Interviewer: The surface in question is a patch of strands, loops and helix near the C-terminus of an Acinetobacter GNAT family N-acetyltransferase.

The target: HKIIYRLIYTENGVVKGFLDGYLNPENNIAEIRAFYLLGEIQRKGVGRALFQKFYQCALNQGYAFIRLEVFNKNPSRFFYEKMGAKLTGEAELPEFGLGITELFYEWEL

The starting nanobody: QVQLQESGGGLVQAGGSLRLSCAASGSDFIIRSMGWYRQAPGKQREFVAISKRRRIRYAGSVKGRFTISRDNAKNTVYLQMNSLEPEDTAVYYCNVIIRWKSYWGQGTQVTVSA

Folding the sequences together gives this model.
């Protein structure tokens, strides 16, 4: 019953960024599973626009939180924090190497 | 295990009022969110109201008529429903988010007659 909510940004028919969100009514927590922008368009507000559209969709459907999981060494976490995400948890992932953890970020809706 | 018990449903005439309760019992109760959703026959479950530590939200169709509140000492959320209309007829479900898990109650029937 999970619903995939995909947002794509294109220029001249070429995909330059996307957000894959998951809306699952069974757990009332929305998820961002993938969120990528090409370097050339990052400072142009596209990431904020994609996120805001997903955020509004989840808000309007009554979801309580948006959740995102990211490796501790992935610098994209700072973009999420700038967008208002809060760090709510961390789990060790020893199968992926020493010092690798998974960070849990959430937005309160 | 967390268990939710809704109560307070019933039959009421249009214009009347009901108060729903949902009590959470079980283990650790760091409750991050408590809310109400409803499902009429043949329709999808829809959002009614949600209460978090610093935010309360309502569906547009119930604003001004319904009020959500919480008693954190009892781990209980309430929904005061005033000015009820026949279109409010549904099974009402509470939802609670504890840590990273979402829990649903069994539902309580609300029927509003003309």
């Amino acid at each position: 019953h999970k619903i995939i909510y995909r947002l794509i940004y294109t220029e001249n028919g070429v995909v330059k960024g996307f957000l894959d969100g998951y809306l699952n009514p069974e757990n009332n927590i929305a998820e961002i599973r993938a969120f990528y922008l090409l370097g050339e368009i990052q400072r142009k507000g596209v990431g904020r626009a994609l996120f805001q559209k997903f955020y509004q969709c989840a808000l309007n459907q009554g979801y309580a939180f948006i959740r995102l999981e990211v490796f501790n060494k992935n610098p994209s976490r700072f973009f999420y924090e700038k967008m208002g995400a809060k760090l709510t948890g961390e789990a060790e992932l020893p199968e992926f190497g020493l010092g690798i953890t998974e960070l849990f970020y959430e937005w309160e809706l | 295990q967390v268990q939710l018990q809704e109560s307070g449903g019933g039959l009421v005439q249009a214009g009347g009022s009901l108060r729903l309760s949902c009590a959470a019992s079980g283990s650790d109760f760091i409750i991050r969110s408590m809310g109400w959703y409803r499902q009429a026959p043949g329709k999808q479950r829809e959002f009614v109201a949600i209460s978090k530590r610093r935010r309360i939200r309502y569906a547009g169709s119930v604003k001004g008529r319904f009020t959500i509140s919480r008693d954190n000492a009892k781990n209980t959320v309430y929904l005061q429903m005033n000015s009820l209309e026949p279109e409010d007829t549904a099974v009402y479900y509470c939802n609670v988010i504890i840590r990273w898990k979402s829990y649903w109650g069994q539902g309580t029937q609300v029927t509003v007659s003309a």

Designer: Structures and outcomes here are all computed, not measured. Numbering runs sequentially along each chain, without an antibody scheme. Every replacement is in the nanobody and is compared with the working design, the best so far.

Interviewer: The start has no reliable pose, so its contacts are unknown. Could R57Y/I97V/S102H, in CDR2 and CDR3, weaken the interaction?

Designer: Yes, the prediction is weaker. The pose stays uncertain, so contacts offer no explanation.

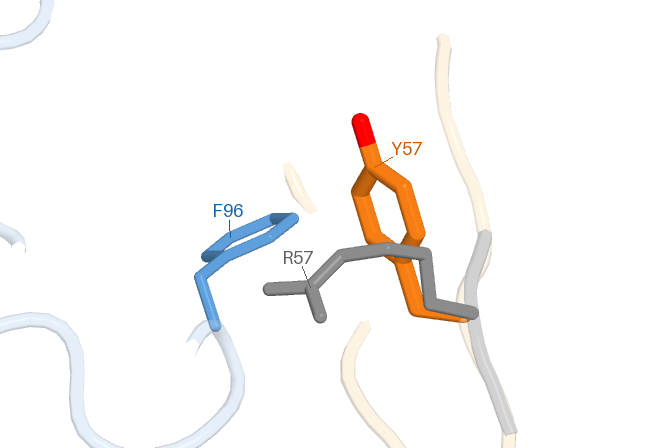
R57Y near target F96, with the old binder laid onto the new pose, the old side chain gray, the new orange and the target blue. Only one of the repeated predictions is pictured each time, with dashes for its possible hydrogen bonds; the text counts only contacts that most of the models share.

Interviewer: How does R32L, in CDR1, affect recognition?

Designer: Predicted recognition suffers. A charge gives way to a hydrophobic group, but neither version docks convincingly enough to show why that matters.

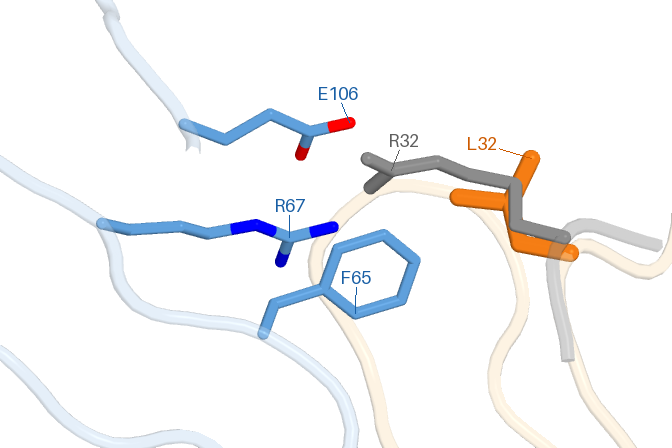
R32L with target F65, R67 and E106.

Interviewer: Does R32F/R57A/S102G, spanning all three CDRs, weaken the interaction?

Designer: Yes, in the model. Placement remains unresolved, and no single replacement can be blamed.

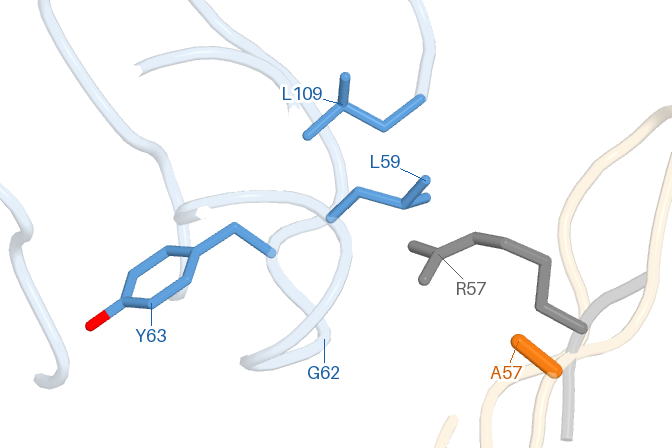
R57A with target L59, G62, Y63 and L109.

Interviewer: If the still unplaced starting design acquires K52Y, in CDR2, which way would binding move?

Designer: Sharply upward, by prediction, and this becomes the working design. A credible pose appears, with Y52 against target A64, F65, E108 and L109, hydrogen-bonding to the backbones of A64 and L109. A rigid ring with a polar tip probably anchors the loop as flexible lysine cannot.

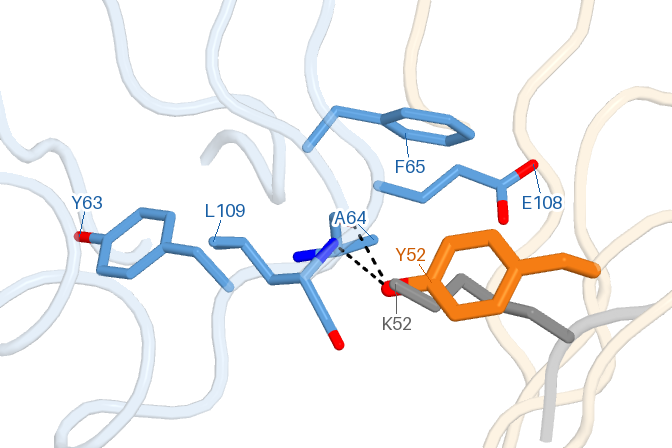
K52Y with target A64, F65, E108 and L109.

Interviewer: In that pose, CDR2's R57 lies against target L59 and L109 and hydrogen-bonds to the Y63 and L109 backbones. Your call on R57K: keep, cut or indifferent?

Designer: Cut; predicted binding falls steeply and the pose becomes unreliable. Lysine keeps the charge, so arginine's reach and branched hydrogen-bonding head seem to matter.

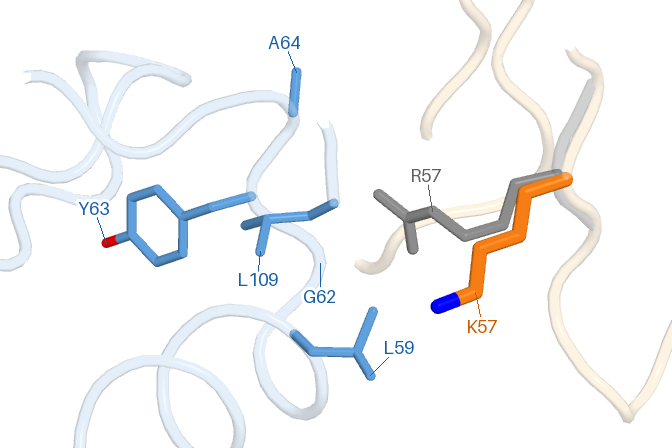
R57K laid onto the earlier pose, with target L59, Y63 and L109.

Interviewer: Could Y52W, at the residue bonded to the target's A64 and L109 backbones, weaken the interaction?

Designer: Yes, greatly, the model suggests. No dependable pose remains. Tryptophan is bulkier and lacks the hydroxyl, so it probably cannot reproduce those bonds.

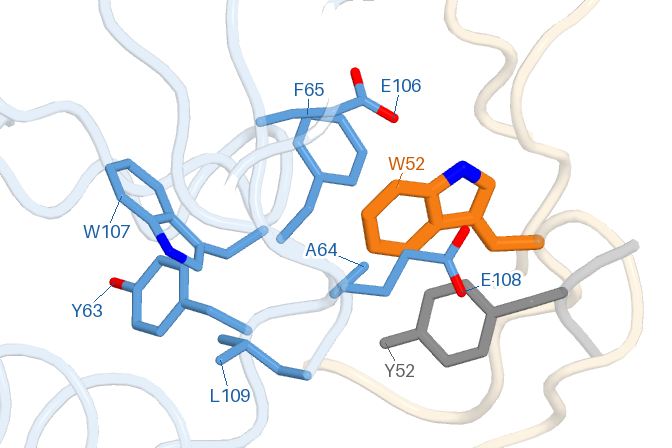
Y52W with target A64, F65, E108 and L109.

Interviewer: CDR3's W100 rests on target R67, T88, G89, F104 and E106. What does W100N do to recognition?

Designer: Predicted recognition suffers badly, and the docking turns uncertain. Asparagine is presumably too short to cover that surface.

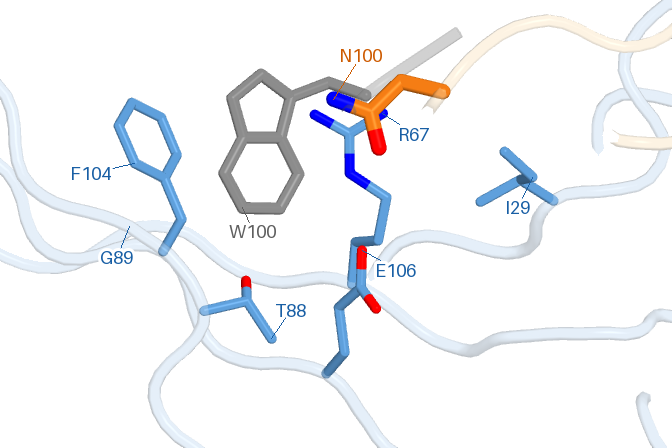
W100N with target R67, T88, F104 and E106.

Interviewer: R53, in CDR2, has no lasting target contact. Does R53P weaken the interaction?

Designer: No, the modelled interaction tightens, and P53 joins the working design. It only grazes target E108, so contacts explain little. Proline may stiffen the loop beside Y52.

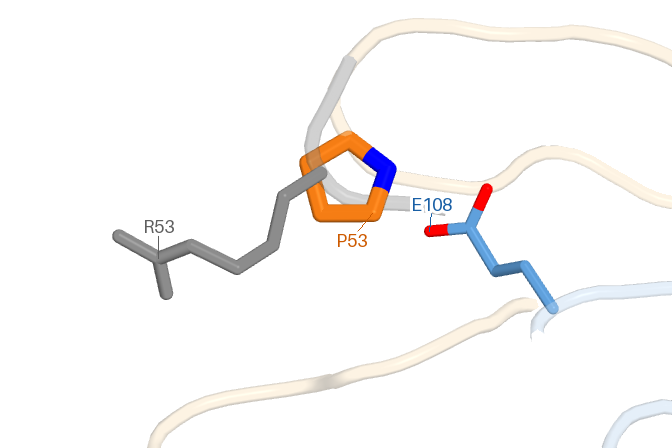
R53P with target E108.

Interviewer: CDR2's I50 sits against target A64. With I50M, where would binding go?

Designer: Far downward, most likely, with no trustworthy pose. Compact, branched isoleucine may fit against the small alanine better than long, flexible methionine.

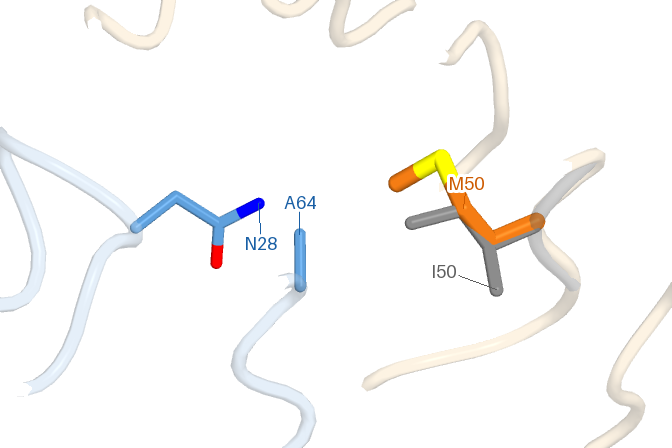
I50M laid onto the earlier pose, with target N28 and A64.

Interviewer: Y52 and R57 grip the target's backbone at L109 and nearby, while CDR3's S102 touches target N27 and bonds to its backbone. Keep or cut Y52H/R57K/S102A?

Designer: Cut; predicted binding is much worse and the pose dissolves. R57K does that alone, so the other two cannot be judged.

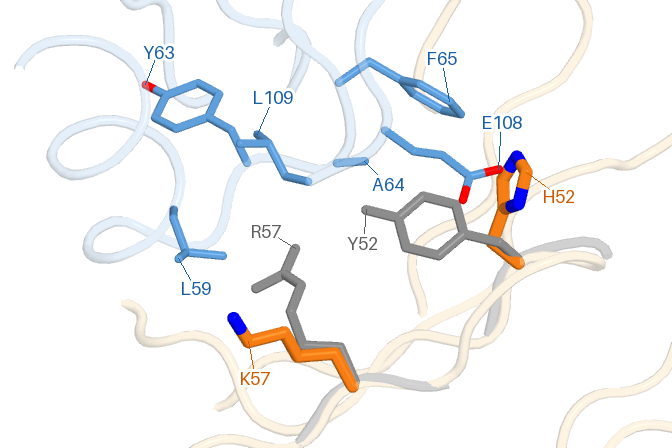
Y52H/R57K laid onto the earlier pose, with target L59, A64, F65 and L109.

Interviewer: Could S102G, removing the side chain beside target N27, weaken the interaction?

Designer: Unlikely; it should strengthen it, and it is carried forward. G102 bonds to N27 through its own backbone. Elsewhere, binder R32, I97 and W100 gain packing against target T88, A64 and G89, respectively. Glycine perhaps lets CDR3 settle closer.

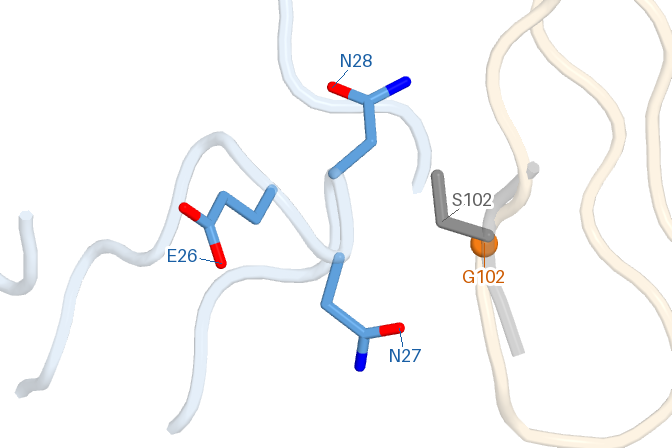
S102G with target E26, N27 and N28.

Interviewer: CDR1's F29 and I30 make no consistent contact, while W100 covers target R67, T88, G89 and F104. How does F29L/I30D/W100R affect recognition?

Designer: Predicted recognition improves, and all three enter the working design. L29 and D30 still make no steady contact. R100 keeps the packing on target F104 and forms a salt bridge with target E69. Binder R99 gains a backbone hydrogen bond to target R67, while binder R32 leaves T88 and sits near R67's like charge. Arginine plausibly supplies the reach asparagine lacks, though the credit cannot be divided among the three.

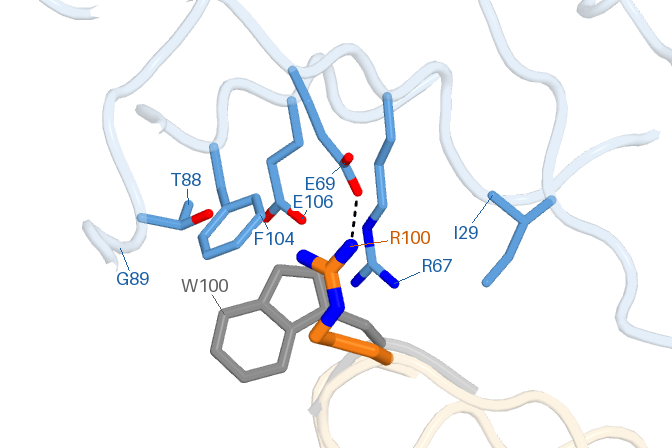
W100R with target R67, E69 and F104.

Interviewer: CDR1's D28 also has no stable contact. Does D28S weaken the interaction?

Designer: No, the prediction is essentially unchanged, so D28 stays. Serine makes no steady contact either. Binder R100 picks up packing and takes over R99's backbone bond to target R67, and R32 moves away from that charge, with no apparent net benefit.

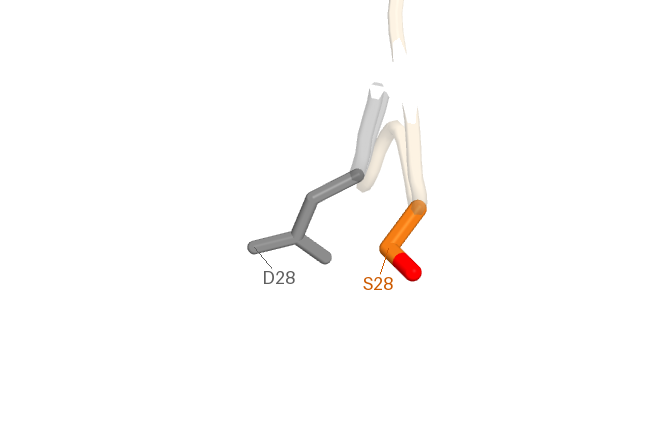
D28S, with no target residue close enough to draw.

Interviewer: Y52 retains its packing and both bonds to the target's backbone. If the present working design acquires Y52W, which way does binding move?

Designer: Steeply downward, in the model. Tryptophan lies against target A64, F65 and E108, but both hydrogen bonds and the L109 contact vanish, as does binder R55's salt bridge to E108. Aromatic packing alone appears insufficient.

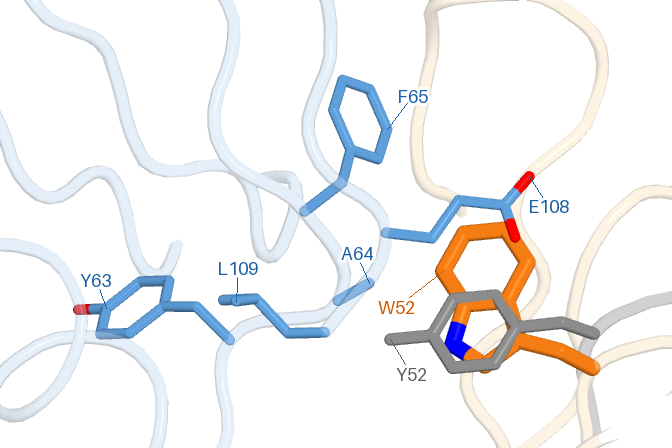
Y52W with target A64, F65, E108 and L109.

Interviewer: R32 leans on target F65 and forms a salt bridge with E106, close to positive R67. Your call on R32I?

Designer: Cut; predicted binding worsens. Isoleucine keeps only the F65 contact. The salt bridge apparently outweighs the repulsion, consistent with leucine also faring worse here.

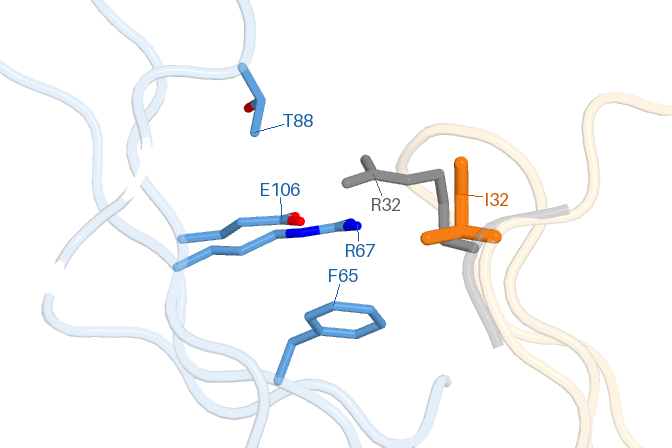
R32I with target F65, R67 and E106.

Interviewer: Alongside Y52's bonds, CDR2's R55 pairs with target E108 and bonds to the L109 backbone, while G102 brushes target E26, N27 and I29. Could Y52F/R55I/G102L weaken the interaction?

Designer: Yes, it likely weakens it severely, leaving no clear pose. A hydroxyl and a charge disappear, and leucine may crowd CDR3; any of these could be responsible.

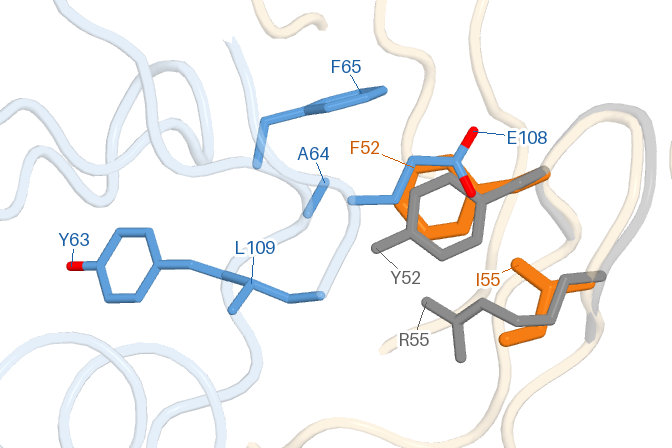
Y52F/R55I laid onto the earlier pose, with target A64, F65, E108 and L109.

Interviewer: R57 still contacts target L59 and the Y63 and L109 backbones. What would R57E do to recognition?

Designer: Predicted recognition collapses, along with confidence in the pose. Glutamate cannot donate hydrogen bonds to backbone carbonyls, and the target's acidic C-terminus may repel it.

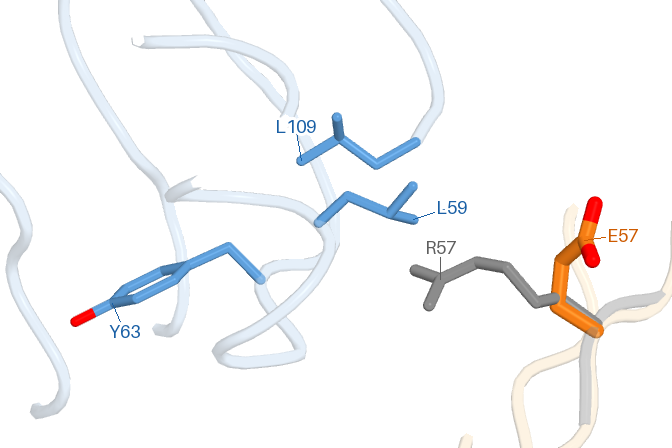
R57E laid onto the earlier pose, with target L59, Y63 and L109.

Interviewer: Y52 and R57 hold the target's backbone, and R100 reaches target E69 and F104. Does Y52F/R57Y/R100V weaken the interaction?

Designer: Yes, heavily, by prediction, and no settled pose emerges. Three polar attachments change together, so their individual costs are unknown.

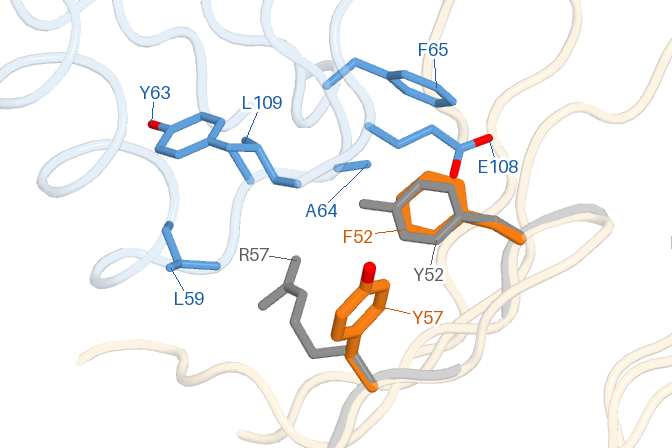
Y52F/R57Y laid onto the earlier pose, with target L59, Y63, A64 and L109.

Interviewer: Which mutant is best overall?

Designer: F29L/I30D/K52Y/R53P/W100R/S102G, with a confidently modelled interface and far better predicted binding than the start.

Its sequence: QVQLQESGGGLVQAGGSLRLSCAASGSDLDIRSMGWYRQAPGKQREFVAISYPRRIRYAGSVKGRFTISRDNAKNTVYLQMNSLEPEDTAVYYCNVIIRRKGYWGQGTQVTVSA

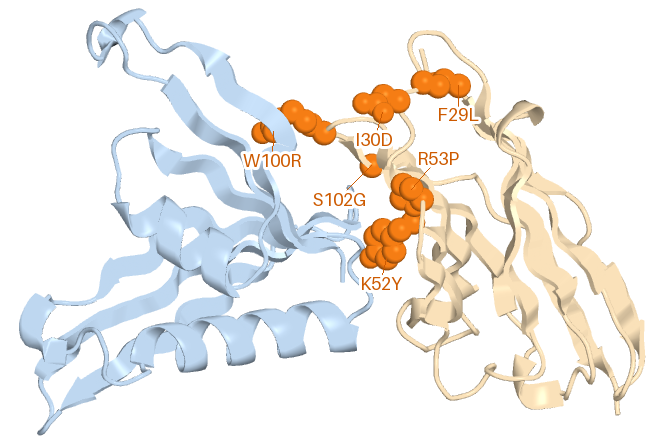
The final complex, target pale blue and binder pale orange, with side chains that differ from the start as orange spheres.

Interviewer: What does this target want from a binder?

Designer: The predictions favor tyrosine at binder position 52 and arginine at 57, both packing against the target's C-terminus and bonding to exposed backbone. They favor compact I50 against target A64, proline at 53, glycine at 102 and a long side chain at 100 reaching target F104. Binder arginines 32, 55 and 100 meet target E106, E108 and E69.

In the modelled complex, binder I97 also covers target I29, A64 and F65, while N95 and framework Y37, F47 and W104 hold the region around target N28 and G62, though none is tested alone.

The predictions argue against hydrophobic replacements at 32, methionine at 50, a short side chain at 100, and even similar-looking substitutes for Y52 or R57.